Mutations in a nanobody against a LysR family substrate-binding protein

The nanobody covers a surface of helices and adjoining loops on the LysR family transcriptional regulator substrate-binding protein from Sutterella wadsworthensis. Nonpolar side chains lie among acidic and basic ones across this patch. All structures and binding outcomes here are computed estimates, and none has been measured.

Target sequence: MTPEAVLTGEADLGLIGGIRELSPAYRTKLELVQFVEDRHVVILPRDSSAAQQFKNRPILFAELLNLRFAALTDASPMTAAMKERALAAGFRFEPIIEAPSFSLLVELVARGPLAAVVPASAVPPNAPVEVRELEDSWAARPLAFVLPKARPALPSAIDFVEFALRTQKR

Starting nanobody sequence: QVQLQESGGGLVQAGGSLRLSCAVSGITFRKTNVYWYRQAPGKQRELVAIISFFGDTYYADSAKGRFTISRDNTKNTVYLQMDNLKPEDTAVYYCNANYLSDSYWGQGTQVTVSS

This is the structural model for those sequences.
């Protein structure tokens, strides 16, 4: 959505995850400026037995597969990666509930005995969930700003990107 | 039925080594995550190490660099190699296996490390 809006001129600045998955057509027509890495994390209900089990350590993906968990619908690259890894080990990928958004996943975890995998940035600061790191390498999610190539970038968009990059180097 | 049999415990001098074994039967071992826990007298049970069915491992801080967990899927056995043992490692060591929603425990094996 965001790369397309910048390409068509509907937006002056975009932010995307999954830089490696951006199609070549967009890469040749857009300028990408790497910003930060956003990690995928496991969220658990606050004060749950699962949260106690995994206190003060990361969770292995094989442990997540033994929990009751919710996932995004199959259209998500994250869901596809989890499914592929589970199948490679001869395990079925069987979420209890599939949800269309990260915000709904956070709400489901907050209200029930479910785990989920979400980007760390999708977890509100006050959500009643516990956050644990996921050990697996595919949990990293590089973020990048998206700017137009075929037209001049708006000066305020350039200023914002430069400010954000200076803040990150601290 | 599911059985977890620990072995390899005993008395050892500080700085010595032991190798614990956990033989697992009655479940599909290749799909089982296996944990080593320990409990010293008067203390809460604590995690020592994990080996997943993928072969990924995790170590508690107290174990890192000294203990190595491994598995042999042909023998349905998980091992805990414990090196450079300290008196603080004295505890009953328990094997725990998780398969889907089910969790199974062994009877424990005593490890005693003398000064």

Residues are numbered sequentially along each chain, without an antibody numbering scheme. At the outset, the binder's CDR2 lies against the target's L60, F61, A62, L65, R85, A89 and F91. CDR1 reaches target A62, E63, G90 and F91, and CDR3 reaches target N66. Every mutation is in the binder, and each design is built on and compared with the best design so far.

1. Changing L to R at position 100, in CDR3, is predicted to leave binding about the same. Both residues hydrogen-bond to target N66 through their backbone, a contact that needs no particular side chain. The arginine finds no additional partner, and the starting design is retained.

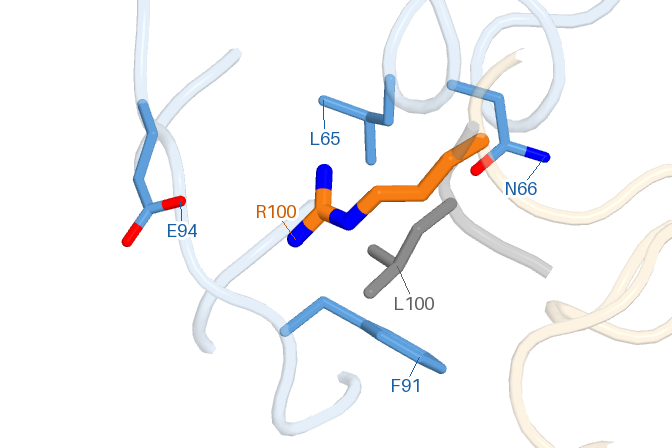
L to R at binder position 100 near target L65, N66, F91 and E94, with the old side chain gray, the new one orange and target residues blue. Each close-up shows one of several predicted models, with close polar atoms joined by dashes; the text goes by what most predictions agree on, which may be fewer bonds.

2. Together, F to T at position 53 in CDR2 and L to I at position 100 are predicted to diminish binding. The variant cannot be placed reliably on the target. Binder F53 had rested against target A62, L65, A89 and F91, a nonpolar patch that a small, polar threonine probably covers poorly. The effects of the two mutations cannot be separated, and neither is kept.

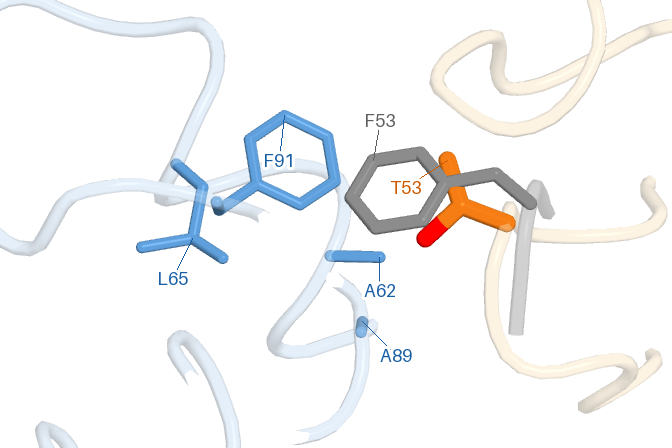
F to T at binder position 53, with target A62, L65, A89 and F91.

3. S to D at position 52, in CDR2, is predicted to diminish binding sharply. The serine only grazes target L60 and A62, and with aspartate no dependable model of the complex emerges. One possible cause is crowding of negative charge, since binder D56 already lies near target D136. The serine stays.

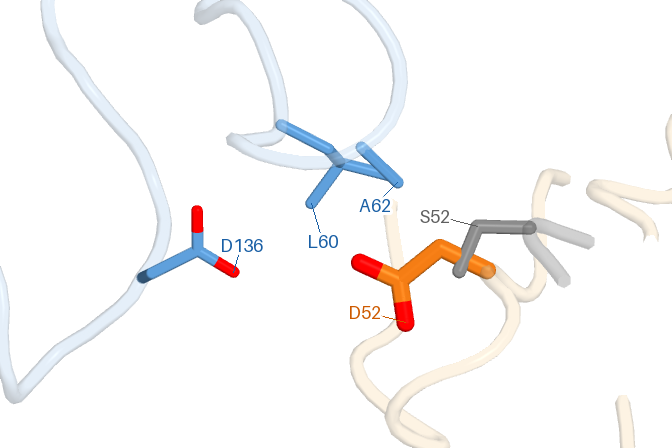
S to D at binder position 52, with target L60, A62 and D136.

4. A boost in binding is predicted for D to T at position 56, also in CDR2. The aspartate forms a salt bridge with target R85 but sits close to the similarly charged target D136. Threonine gives up the salt bridge, hydrogen-bonds to D136 and fits against target L60, E135 and D136. Binder K31 also gains contact with target G90. A neutral hydroxyl beside this acidic loop appears to be worth more than the lost ion pair, and this becomes the best design so far.

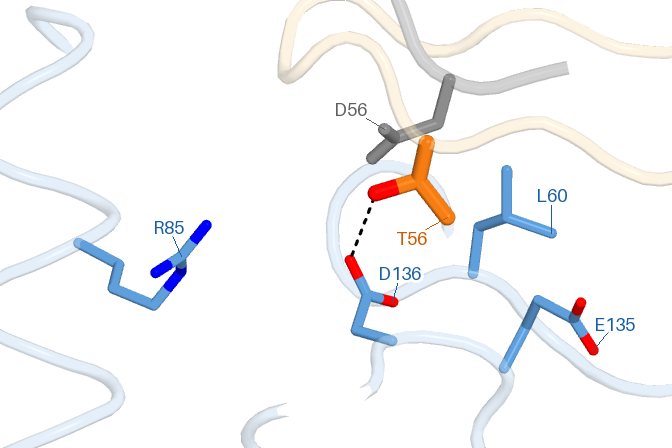
D to T at binder position 56, with target L60, R85, E135 and D136.

5. Replacing S with M at position 52 is predicted to diminish binding greatly. Where serine lightly met target L60 and A62, methionine leaves the binder without a well-defined placement. Its hydrophobic character might seem suited to those neighbors, but the long side chain probably lacks room. It is not carried forward.

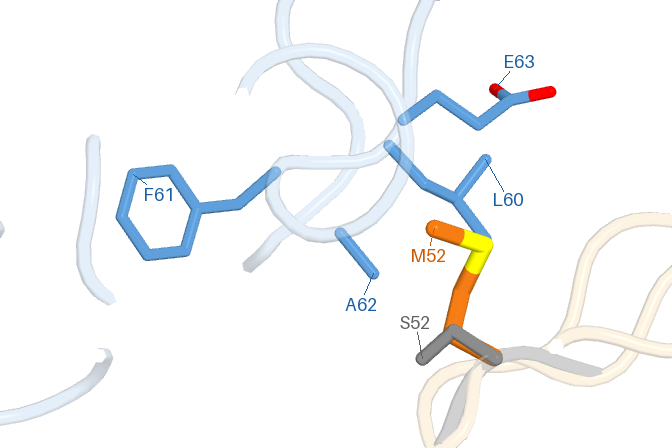
S to M at binder position 52, laid onto the earlier design's pose, with target L60, F61, A62 and E63.

6. N to K at position 98, in CDR3, is predicted to boost binding. The asparagine has no consistent contact with the target, and the lysine merely brushes target Q53. Meanwhile, binder K31 loses its packing against target G90, and binder L100 its packing against target F91. These contacts do not explain the gain. K98 joins T56 in the best design so far.

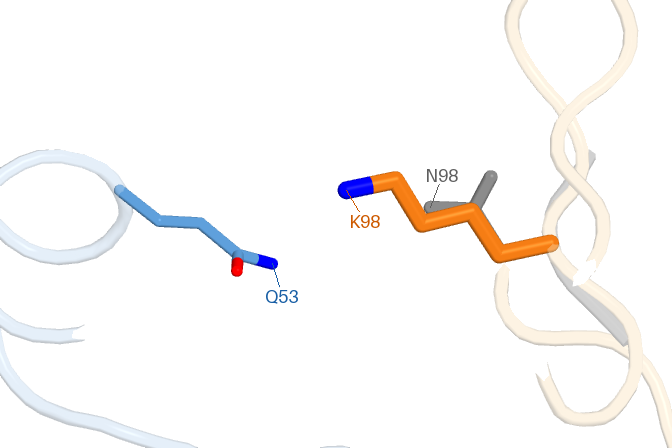
N to K at binder position 98, with target Q53.

7. The combination of S to D at position 52 and L to R at position 100 is predicted to boost binding. D52 settles against target L60 and A62 more fully than serine did, although its charge is near that of target D136. R100 makes a backbone hydrogen bond to target N66, where the leucine had come to make only glancing contact with N66 and F91. Binder T56 loses its packing against D136 but keeps the hydrogen bond.

Neither mutation helped alone in the starting design, but T56 and K98 are now present. Removing the charge at position 56 may have made an aspartate at 52 acceptable, though no variant tests this or divides the credit between the pair. Both are carried forward.

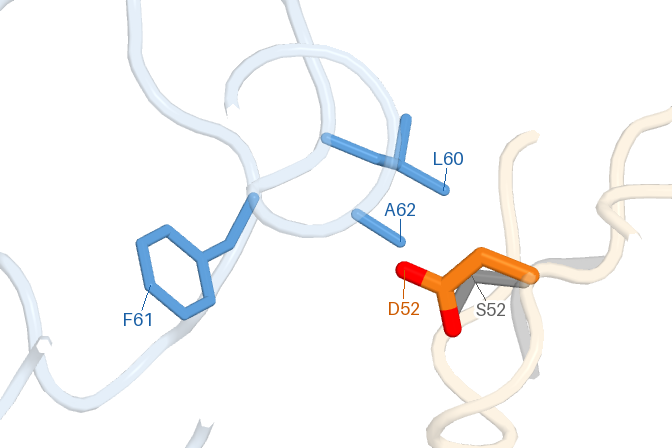
S to D at binder position 52, with target L60, F61 and A62.

8. Little change in binding is predicted for I to L at position 50 with F to I at position 53, both in CDR2. Binder I50 packs against target R57 and L60, whereas leucine only skims these and E63. Isoleucine at 53 keeps target A62, A89 and F91 but no longer reaches L65. Elsewhere, binder F54 loses target F61 and L65, and binder T56 loses its hydrogen bond to target D136. A new hydrogen bond from binder N33 to target N66 may partly compensate. The best design so far is unchanged.

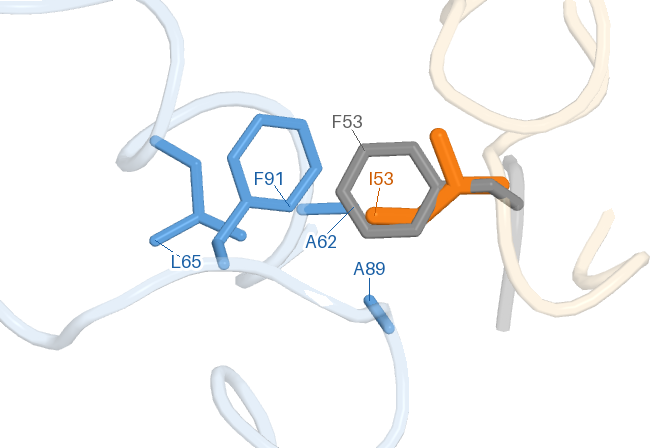
F to I at binder position 53, with target A62, L65, A89 and F91.

9. Y to H at position 35, in CDR1, is predicted to diminish binding. The tyrosine both lies against target E63 and hydrogen-bonds to it, while histidine makes only marginal contact with target R57 and E63. The shorter side chain probably cannot bring a donor to the carboxylate as the tyrosine hydroxyl does. Y35 is retained.

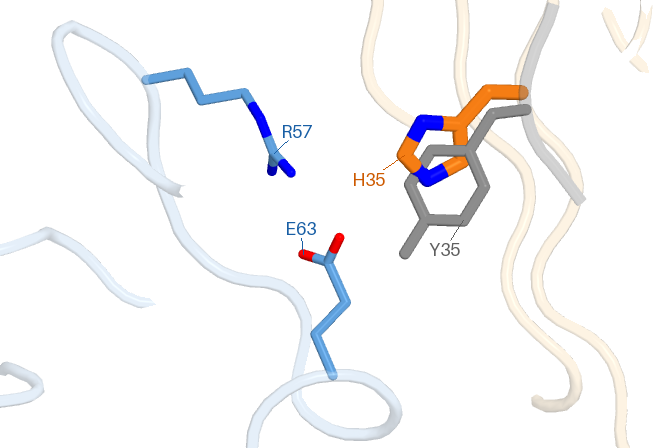
Y to H at binder position 35, with target R57 and E63.

10. With D to I at position 52, binding is predicted to diminish steeply. The aspartate's fit against target L60 and A62 gives way to an uncertain binding arrangement, even though the mutation removes a negative charge near target D136. As with methionine, the result suggests a tight space unsuited to bulky hydrophobic groups. D52 remains.

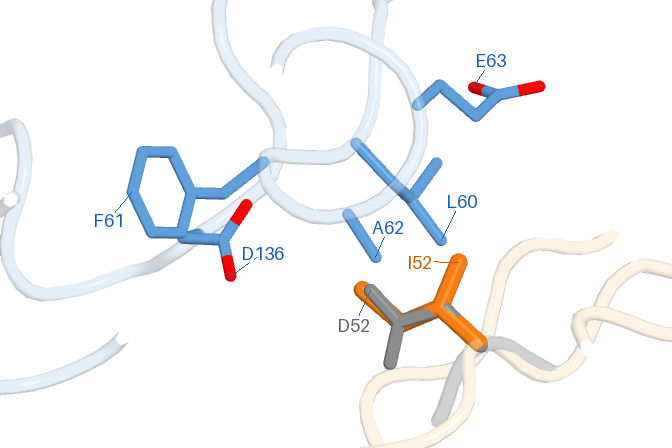
D to I at binder position 52, laid onto the earlier design's pose, with target L60, F61, A62, E63 and D136.

11. F to K at position 53 and F to Y at position 54, made together, are predicted to diminish binding severely. The two phenylalanines cover a largely nonpolar surface, with binder F53 on target A62, L65, A89 and F91, and binder F54 on target F61, A62, L65, R85, A86 and A89. The variant yields no trustworthy complex. Burying either a charge or a hydroxyl here could be costly, so neither mutation can be singled out. Both are discarded.

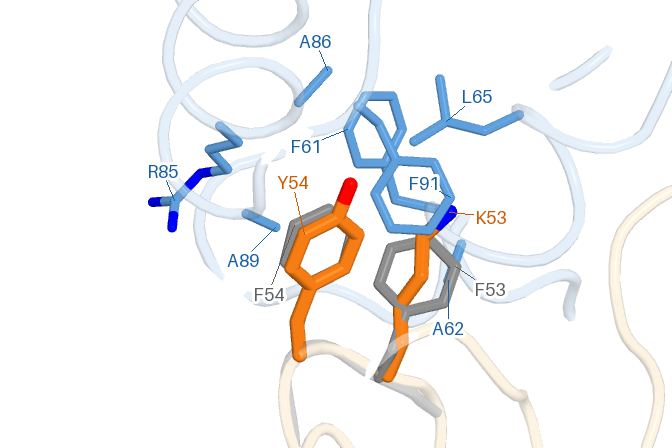
F to K at binder position 53 and F to Y at 54, laid onto the earlier design's pose, with target F61, A62, L65, R85, A86, A89 and F91.

12. On its own, F to V at position 54 is predicted to diminish binding. The ring's broad contact, spanning target F61 and L65 on one side and R85 to A89 on the other, shrinks to a faint touch on A89. Valine is nonpolar but apparently too small to fill the site, and F54 is kept.

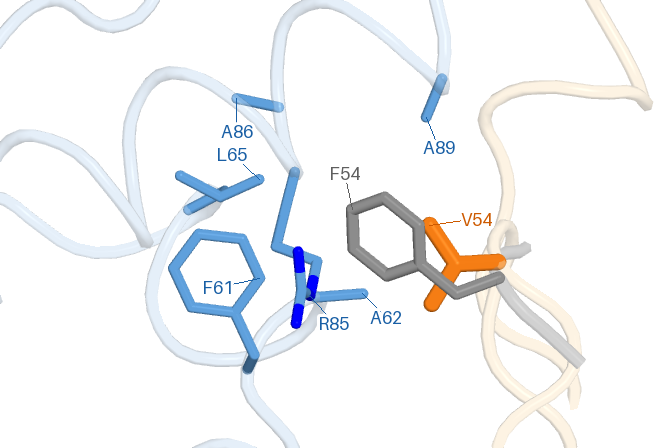
F to V at binder position 54, with target F61, A62, L65, R85, A86 and A89.

13. Diminished binding is predicted for Y to S at position 35 combined with F to L at position 53. Serine makes no lasting contact with the target, so the hydrogen bond and packing with target E63 disappear. Leucine keeps target A62 and F91 but loses L65 and A89. Either loss could contribute, and the pair is not adopted.

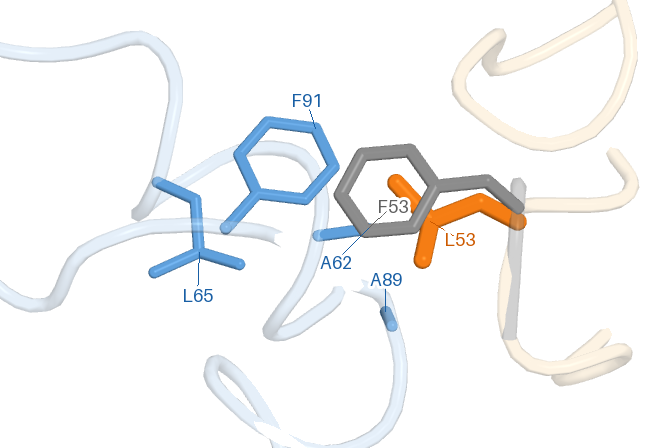
F to L at binder position 53, with target A62, L65, A89 and F91.

14. F to L at position 53 alone is predicted to leave binding essentially unchanged. Leucine again touches only A62 and F91 of the target residues covered by the ring, and binder K31 gains a hydrogen bond to the backbone of target G90. A sizeable aliphatic side chain thus seems adequate here, which points to the serine at 35 as the main liability in design 13. With no gain, F53 stays.

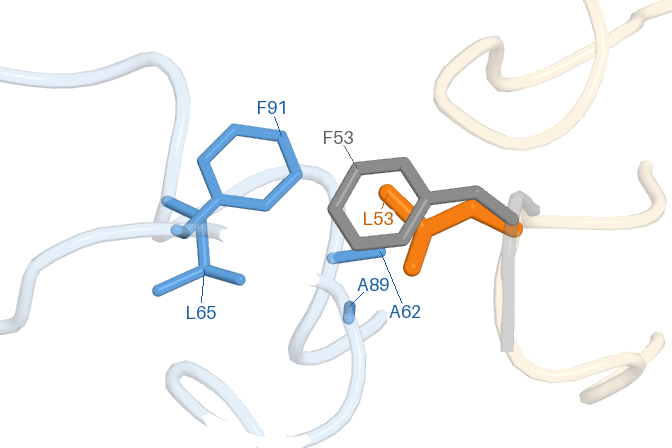
F to L at binder position 53, with target A62, L65, A89 and F91.

15. D to P at position 52 is predicted to diminish binding. Proline preserves contact with target L60 and A62 and removes the charge near target D136. Binder Y58 gains contact with L60, but binder T56 loses it, and binder F53 loses target L65. The compact ring seems to fit where methionine and isoleucine do not, although its rigid backbone may shift the rest of CDR2. The mutation is not kept.

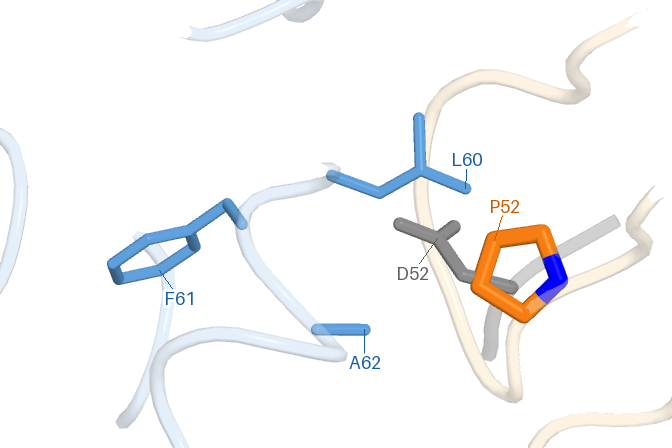
D to P at binder position 52, with target L60, F61 and A62.

The best design overall is design 7, which carries S to D at position 52, D to T at 56, N to K at 98 and L to R at 100. It is predicted to bind far better than the starting nanobody, and its interface is modelled with confidence.

Final nanobody sequence: QVQLQESGGGLVQAGGSLRLSCAVSGITFRKTNVYWYRQAPGKQRELVAIIDFFGTTYYADSAKGRFTISRDNTKNTVYLQMDNLKPEDTAVYYCNAKYRSDSYWGQGTQVTVSS

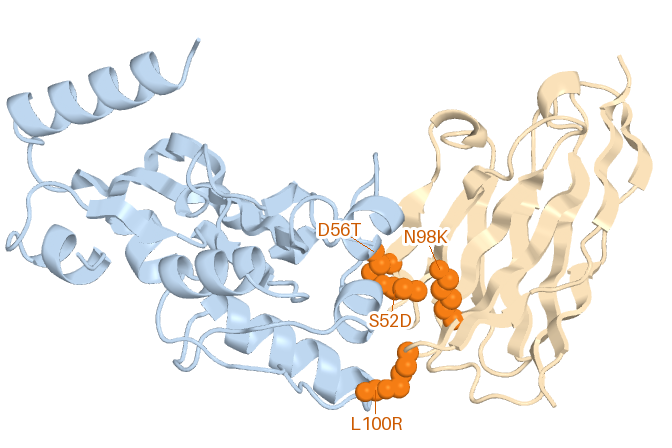
The whole final complex, with the target pale blue, the binder pale orange and the side chains that differ from the start as orange spheres.

The predictions favor a binder that covers the target's nonpolar patch at F61, A62, L65, A89 and F91 with large hydrophobic residues at positions 53 and 54. Phenylalanine is preferred at 54, while 53 also accepts leucine, or isoleucine alongside L50. Tyrosine at 35 is favored for reaching target E63, and a neutral threonine at 56 for hydrogen bonding to target D136. Position 52 appears to need a small side chain, with aspartate favored only in the company of T56, K98 and R100. Lysine at 98 helps for reasons the contacts leave unclear, and position 100 holds target N66 through its backbone. Around this core, the model has binder R30, K31 and N33 contacting target A89, F91 and A62, respectively, and binder I50 and Y58 lying along the target's loop from R57 to L60.

The predictions argue against methionine, isoleucine or proline at 52, shorter side chains at 35 or 54, and aspartates at both 52 and 56. Polar or charged replacements at 53 and 54 also look unfavorable, although they were tried only in paired mutations.